# How does a nanobody hold a helix that is both greasy and charged?

Suppose a protein offers you a patch where phenylalanines and a methionine sit among arginines. The greasy side chains want to be covered and kept from water; the arginines want a negative partner. How does one small binding surface serve both? That is the problem posed by UPF0102 protein DBY24_06620, from Bacteroidales, and our binder is a nanobody. Everything here, structures and outcomes alike, comes from computation; nothing was measured in a laboratory.

The target's sequence: MAKHNLLGVRGEEAAARFLMFRDYSILEQNWRVGHLEVDIIAQKRGLLIFVEVKTLADTNVILPEEHVDEEKREHLIKAAEAYLKIKNLDQQVRFDIISVTGSEPPYEIRHIENAFEVPPTFVGR

The nanobody we start from: QVQLQESGGGLVQAGGSLRLSCAASAAGFSIDDAGWYRQAPGKERAAAAAAVAGVIYPAADSVKGRFTISRDNAKNTVYLQMNSLKPEDTAVYYCAASGARNFLKKYWGQGTQVTVSS

Modelled complex:
């Protein structure tokens, strides 16, 4: 478990550094309300981006590019709604995945913008 | 205070080359992550190239293969090599850098003008 936790922390830091140099503003890291959690909340050109960070320790393992289970999607959507309400915001939102591969620098970083659709019932603007 | 100083800008003919430099001079600050950005008149500042967590990331297809970021750690300096310059590359070029003390604190230089004539 210590290796997994360390990899996750390094992966989230690398993702935030990557976003910052790609003209995103980092608003929150590890934001929580109740049982809802978002790894990174960022902003770019007025767009509010909720980011799930995936960390992969072994670059020799072939993994599917996008893995967002339905339960995680629902939790991220609920978290976004809560964030908008708590912060009294009405921005458009986007849900992204950043995959960070490698246990040590240099990392391989893949950024999947708009990784899943916002459901029709989402009220964000 | 961390200060970044760009140099190497100027007027150049289309097809030419320039190398921009960005030196950090604050005691105890070493550049770990760096990026080059440009802002043309009337446009938003946009990333041109970055070196983050040991990986080089070109920012836009329009400069792919023409701009290369590099660094000299002994001089605490980051470079942008710009080849095959086009008039649309005319802009103020800024460097930004972060260090290990706080990777989420980005310091900016003053900017250097690059003008590419046809």
């Amino acid at each position: 478990m210590a290796k997994h936790n360390l990899l996750g922390v390094r992966g989230e830091e690398a993702a935030a550094r990557f976003l910052m140099f790609r003209d995103y503003s980092i608003l929150e890291q590890n934001w929580r309300v109740g049982h809802l959690e978002v790894d990174i909340i960022a902003q770019k050109r007025g767009l509010l981006i909720f980011v799930e960070v995936k960390t992969l320790a072994d670059t020799n393992v072939i993994l599917p590019e996008e893995h967002v289970d339905e339960e995680k999607r629902e939790h991220l959507i609920k978290a976004a709604e809560a964030y908008l309400k708590i912060k009294n915001l009405d921005q458009q939102v986007r849900f992204d995945i950043i995959s960070v591969t490698g246990s040590e620098p240099p990392y391989e970083i893949r950024h999947i913008e708009n990784a899943f659709e916002v459901p029709p019932t989402f009220v964000g603007r | 205070q961390v200060q970044l100083q760009e140099s190497g800008g100027g007027l150049v003919q289309a097809g030419g080359s320039l190398r921009l430099s960005c030196a950090a001079s604050a005691a105890g600050f070493s550049i770990d992550d760096a990026g080059w950005y440009r802002q043309a008149p009337g446009k938003e500042r946009a990333a041109a190239a970055a070196a983050v967590a040991g990986v080089i990331y070109p920012a836009a297809d329009s400069v792919k293969g023409r701009f290369t970021i590099s660094r000299d750690n002994a001089k605490n300096t980051v470079y942008l090599q710009m080849n095959s310059l086009k008039p649309e590359d005319t802009a103020v070029y800024y460097c930004a850098a972060s260090g290990a003390r706080n990777f989420l604190k980005k310091y900016w230089g003053q900017g250097t003008q690059v003008t590419v004539s046809s």

On the target, look first at the helix carrying E13, A14, A16, R17, F18, M20 and F21, then at the loop with R22 and D23. R45 lies to one side, and P105, P106 and Y107 form another edge. The nanobody meets them with its three CDR loops and some framework. We make one swap at a time, always on the best design so far, which we call the incumbent.

## The third loop over F21, and the second loop at Y107

Begin with S98 in CDR3, a small polar residue that packs against the target's F21. If we introduced S98→N, should we expect the binder to improve? No, the prediction is a decline, and the incumbent stays. The model does not settle on a position for N98, so the contacts cannot tell us why. Perhaps the larger polar side chain sits poorly beside a phenylalanine.

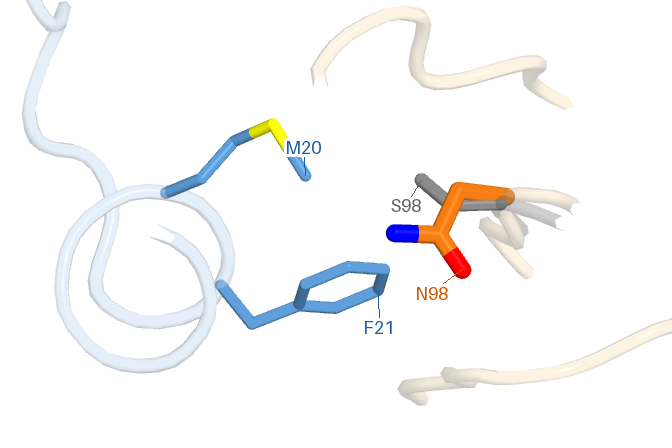
S98→N in close-up, with the old side chain in gray, the new one in orange and the target's M20 and F21 in blue. These views use one predicted model apiece and draw its polar contacts as dashes; the discussion ignores those that don't recur across predictions.

Now move to CDR2, where the binder's V55 leans on the target's Y107. How does V55→F change binding? It is predicted to leave binding much as it was, so V55 remains. F55 reaches more of the target, touching P106, Y107, E108 and I109, and the binder's D32 gains a salt bridge with R17. The wider contact earns no predicted advantage, and the contacts do not show why.

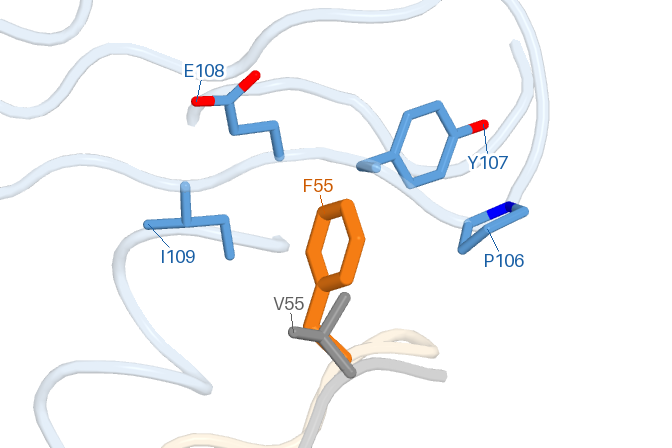
V55→F in close-up, with the target's P106, Y107, E108 and I109.

Return to CDR3 and consider K106. Its side chain hydrogen-bonds to the backbone of the target's M20 and packs on F21. Is K106→Y affinity-enhancing, affinity-reducing or affinity-neutral? Affinity-reducing, by a wide predicted margin; the lysine stays. Y106 has no reliably modelled position. A likely reason is that the bulky, rigid ring cannot stand in for a long, flexible lysine that does two jobs.

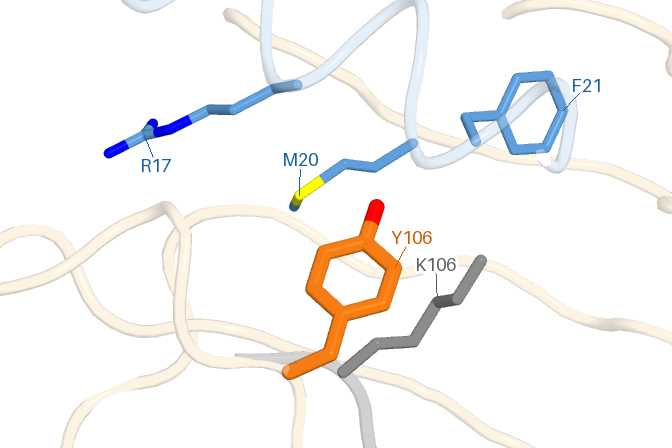
K106→Y in close-up, with the target's R17, M20 and F21.

Its neighbour L104 packs against A16 and M20 on the target's helix. If we introduced L104→I, a swap between two greasy side chains of equal size, should we expect improvement? No, a decline is expected, and L104 is kept. The model cannot place I104 with confidence. Since size and greasiness hardly differ, the side chain's shape may be what matters.

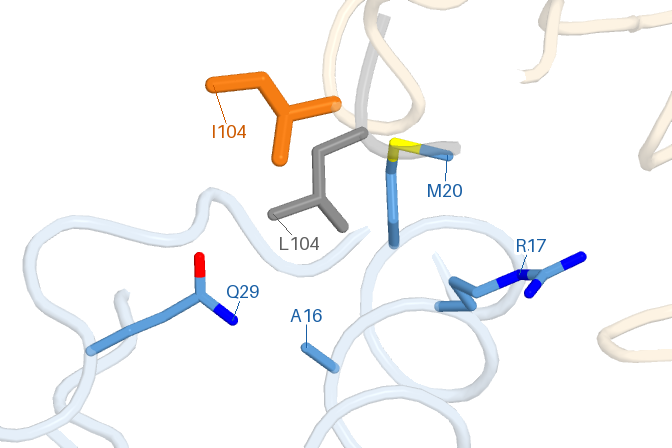
L104→I in close-up, with the target's A16, R17, M20 and Q29.

What about a large aromatic at S98, the serine resting on F21? Explain briefly what S98→W does to binding. It is predicted to erode it badly, so the incumbent is unchanged. W98, like N98 before it, has no dependable pose. The inference is one of size: there may be no room here for so large a side chain.

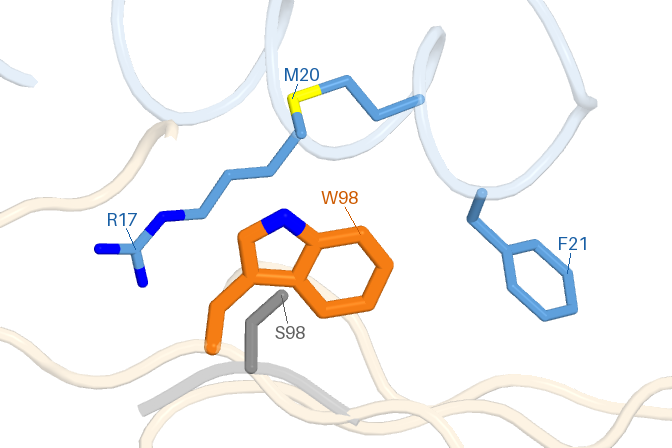
S98→W in close-up, with the target's R17, M20 and F21.

Back at V55, still beside the target's Y107, try a smaller enlargement. How would you class V55→I: enhancing, reducing or neutral? Affinity-neutral, by prediction, and V55 stays. I55 touches I109 as well as Y107, while the binder's L104 picks up I26. As with F55, extra greasy contact at this edge brings no clear predicted gain.

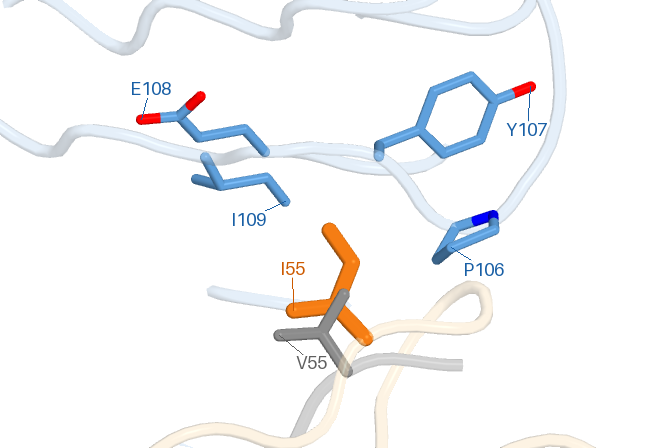
V55→I in close-up, with the target's P106, Y107, E108 and I109.

Next door is I56, which has no steady contact with the target. If we introduced I56→K, should we expect a better binder? Yes, improvement is predicted, and K56 joins the incumbent. K56 packs on P106, and its backbone pairs with that of Y107 in a hydrogen bond. G54 gains a similar backbone pairing with Y107, D32 a salt bridge with R17, and L104 a contact with I26; Y37 loses its hydrogen bond to the backbone of F21. The D32 and L104 gains each appeared in a neutral mutant at V55, so neither looks sufficient alone. More plausibly, a long side chain with a charged tip suits this exposed edge better than isoleucine does.

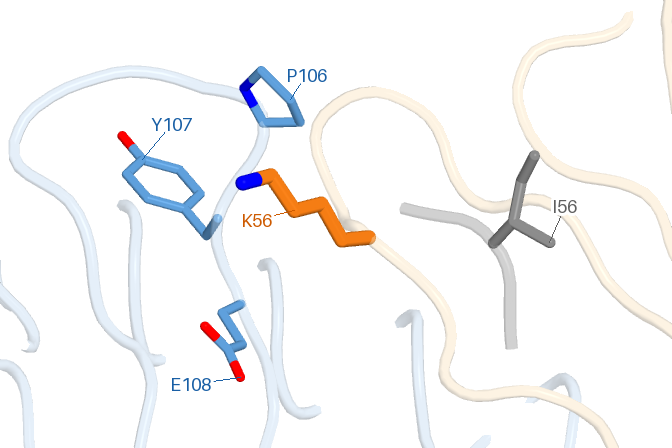
I56→K in close-up, with the old binder laid onto the new pose and the target's P106, Y107 and E108 shown.

## The first loop and its neighbours around F21

In CDR1, G35 comes only just within reach of the target's F21. What does G35→I do to binding? It is predicted to erode it severely, and G35 stays. No trustworthy position emerges for I35. Glycine has no side chain, so the likely trouble is bulk where there is little space.

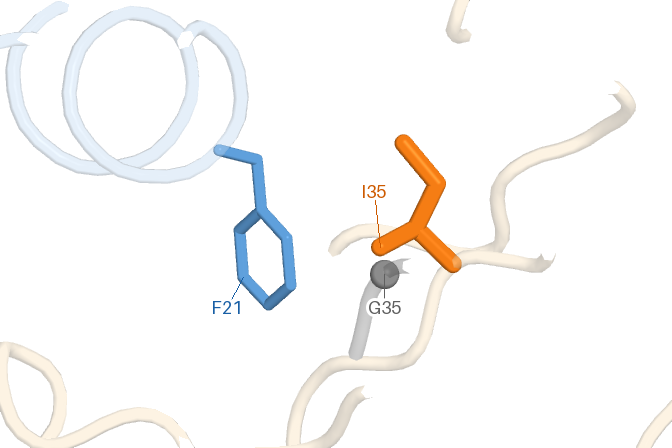
G35→I in close-up, with the target's F21.

One residue earlier, A34 also makes only light contact with F21. Is A34→L affinity-enhancing, affinity-reducing or affinity-neutral? Affinity-reducing, the model predicts, so alanine is retained. L34 touches F21 no more firmly than A34 did. Elsewhere Y37 gains packing on F21 and a hydrogen bond to the backbone of M20, and P58 meets F18. Against that, E44 loses its salt bridge with the target's R45, and Y57 loses F18 and R22. The lost charge pairing may outweigh the gains.

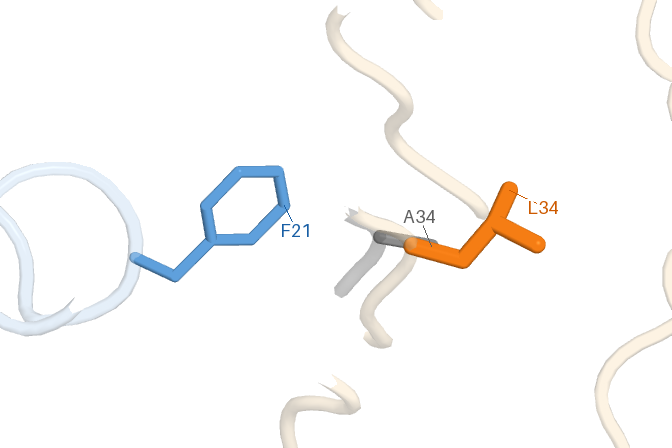
A34→L in close-up, with the target's F21.

S98 has been tried with larger side chains; what if we remove the side chain altogether? In the current incumbent, S98 just grazes F21. If we introduced S98→G, should we expect improvement? No, a decline is predicted, and the serine stays. G98 still grazes F21, and Y37 even gains contacts with F21 and D23, including a hydrogen bond to the backbone of F21. The visible contacts therefore do not explain the result.

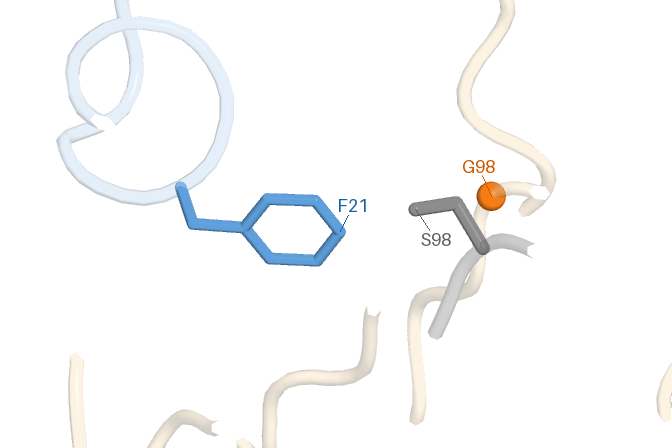
S98→G in close-up, with the target's F21.

Then there is D33, which forms a salt bridge with the target's R17 and packs on F21. Explain briefly how D33→Q changes binding. It is predicted to weaken it greatly, so D33 remains. Q33 still packs on both R17 and F21, but the salt bridge is gone, and V52 loses its contacts with the same two residues. Glutamine is polar but uncharged, so the missing negative charge is the likeliest cause.

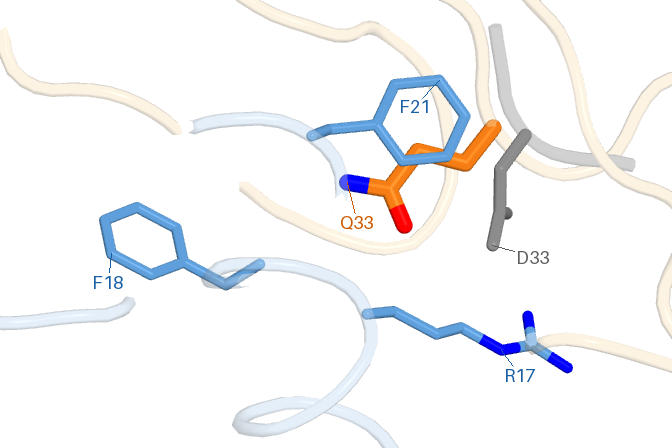
D33→Q in close-up, with the target's R17, F18 and F21.

## The helix face from E13 to R22

At the tip of CDR3, F103 packs on the target's E13, A16 and R17. How should we class F103→Y, which in effect adds a hydroxyl to the ring? Affinity-enhancing, by prediction, and Y103 enters the incumbent. It keeps E13 and R17, gives up A16, and forms a hydrogen bond to Q29; Y37 also packs on F21. The hydroxyl probably helps by giving the ring a polar partner among polar neighbours.

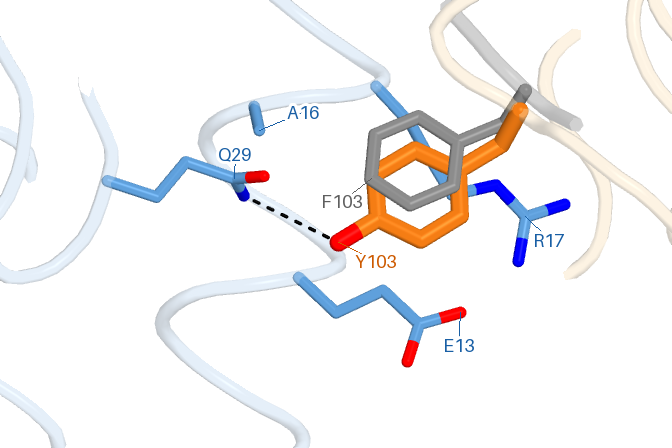
F103→Y in close-up, with the target's E13, A16, R17 and Q29.

In CDR2, V52 packs on R17. If we introduced V52→I, slightly larger and just as greasy, should we expect the binder to improve? No, no meaningful change is predicted, and V52 is kept. I52 touches F21 as well as R17. The two side chains are chemically so alike that a similar result is unsurprising.

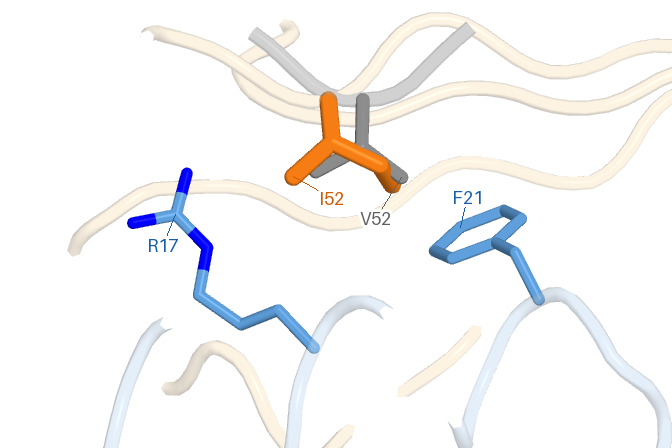
V52→I in close-up, with the target's R17 and F21.

Further along CDR2, Y57 packs on F18 and R22, and its side chain hydrogen-bonds to the backbone of F18. What does Y57→M do? It is predicted to strengthen binding, and M57 joins the incumbent. M57 keeps F18 and R22 without the hydrogen bond. Around it, V55 reaches A14, Y103 packs on Q29, and the backbone of the binder's R45 hydrogen-bonds to the target's R45. Perhaps a flexible, greasy side chain suits F18 better, though the neighbours' gains may contribute.

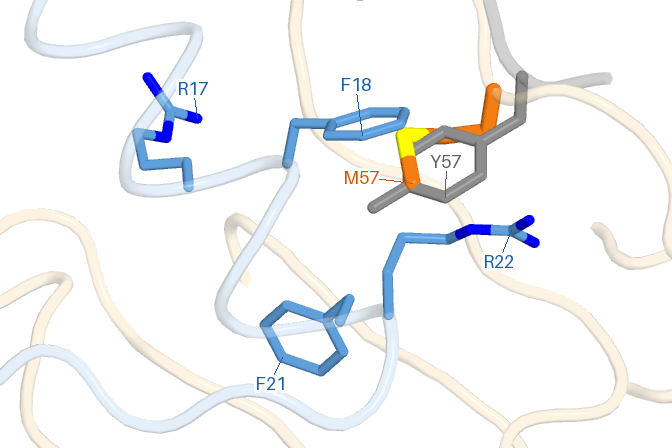
Y57→M in close-up, with the target's R17, F18, F21 and R22.

D33 still holds its salt bridge with R17 and its packing on F21. Is D33→H enhancing, reducing or neutral? Affinity-reducing, and by a large predicted margin; the aspartate stays. H33 packs on R17 and F21 but forms no salt bridge. Hydrogen bonds also disappear from Y37 to the backbone of M20, and from the backbones of R45 and A47 to the target's R45 and D23. As with Q33, contact survives without the negative charge, which is probably what R17 needs.

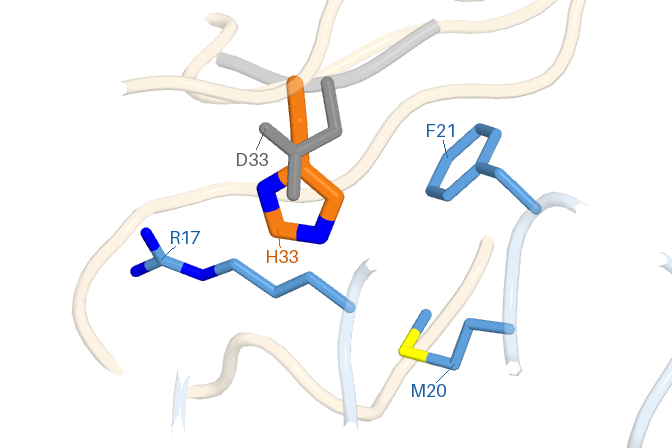
D33→H in close-up, with the target's R17, M20 and F21.

If an acid serves at D33, would another serve at V52, which now packs on both R17 and F21? Should we expect V52→D to improve the binder? No, a decline is predicted, and V52 stays. D52 does form a salt bridge, with R22, and D33 packs on R17. But the greasy contact with F21 goes, as do V55's contact with A14 and backbone hydrogen bonds from R45 and A53. A charged side chain is probably a poor replacement for a greasy one beside F21.

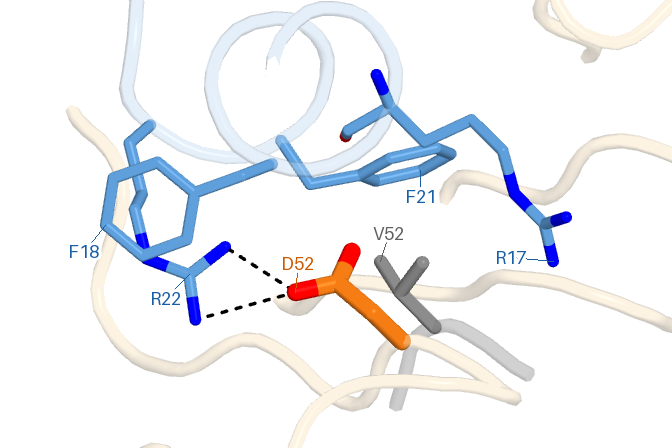
V52→D in close-up, with the target's R17, F18, F21 and R22.

## The assembled interface

The overall best is therefore the starting nanobody with I56→K, F103→Y and Y57→M, and it is predicted to bind far better than the start.

The final nanobody: QVQLQESGGGLVQAGGSLRLSCAASAAGFSIDDAGWYRQAPGKERAAAAAAVAGVKMPAADSVKGRFTISRDNAKNTVYLQMNSLKPEDTAVYYCAASGARNYLKKYWGQGTQVTVSS

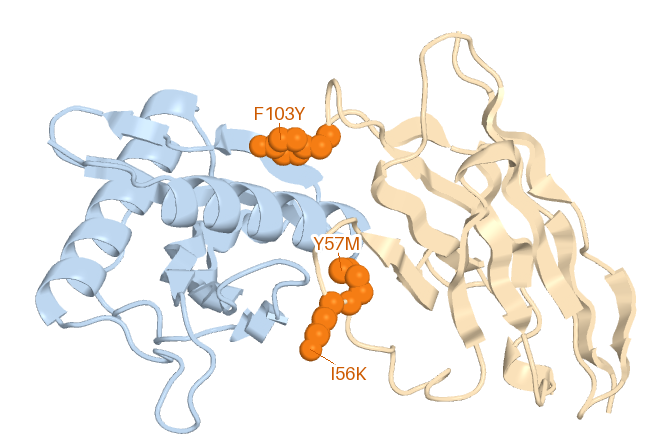
The whole final complex, with the target in pale blue, the binder in pale orange and the side chains that differ from the start as orange spheres.

## What this site wants from a binder

What do the predictions favor? At R17, a negative charge: D33 outperforms both Q and H by a wide margin. Around F21, they favor a close fit, with serine at 98, glycine at 35 and alanine at 34; every replacement tried there is predicted to do worse, although the contacts do not always say why.

V52 should stay greasy: isoleucine is tolerated, aspartate is not, even with a new salt bridge. Keep leucine at 104 to cover M20, and lysine at 106 to reach that residue's backbone while packing on F21. Position 103 favors an aromatic ring with a hydroxyl that can meet Q29. Position 57 favors methionine against F18 and R22, though its neighbours shifted too. At the P106 and Y107 edge, lysine at 56 is favored, while V55 can grow without clear gain or loss.

Y37 and E44 also make contacts in the final model, with M20, F21 and the target's R45, but neither was swapped, so their importance remains an inference. What should you avoid? Bulk pressed against F21, the loss of D33's charge, and the assumption that more contacts must mean tighter binding.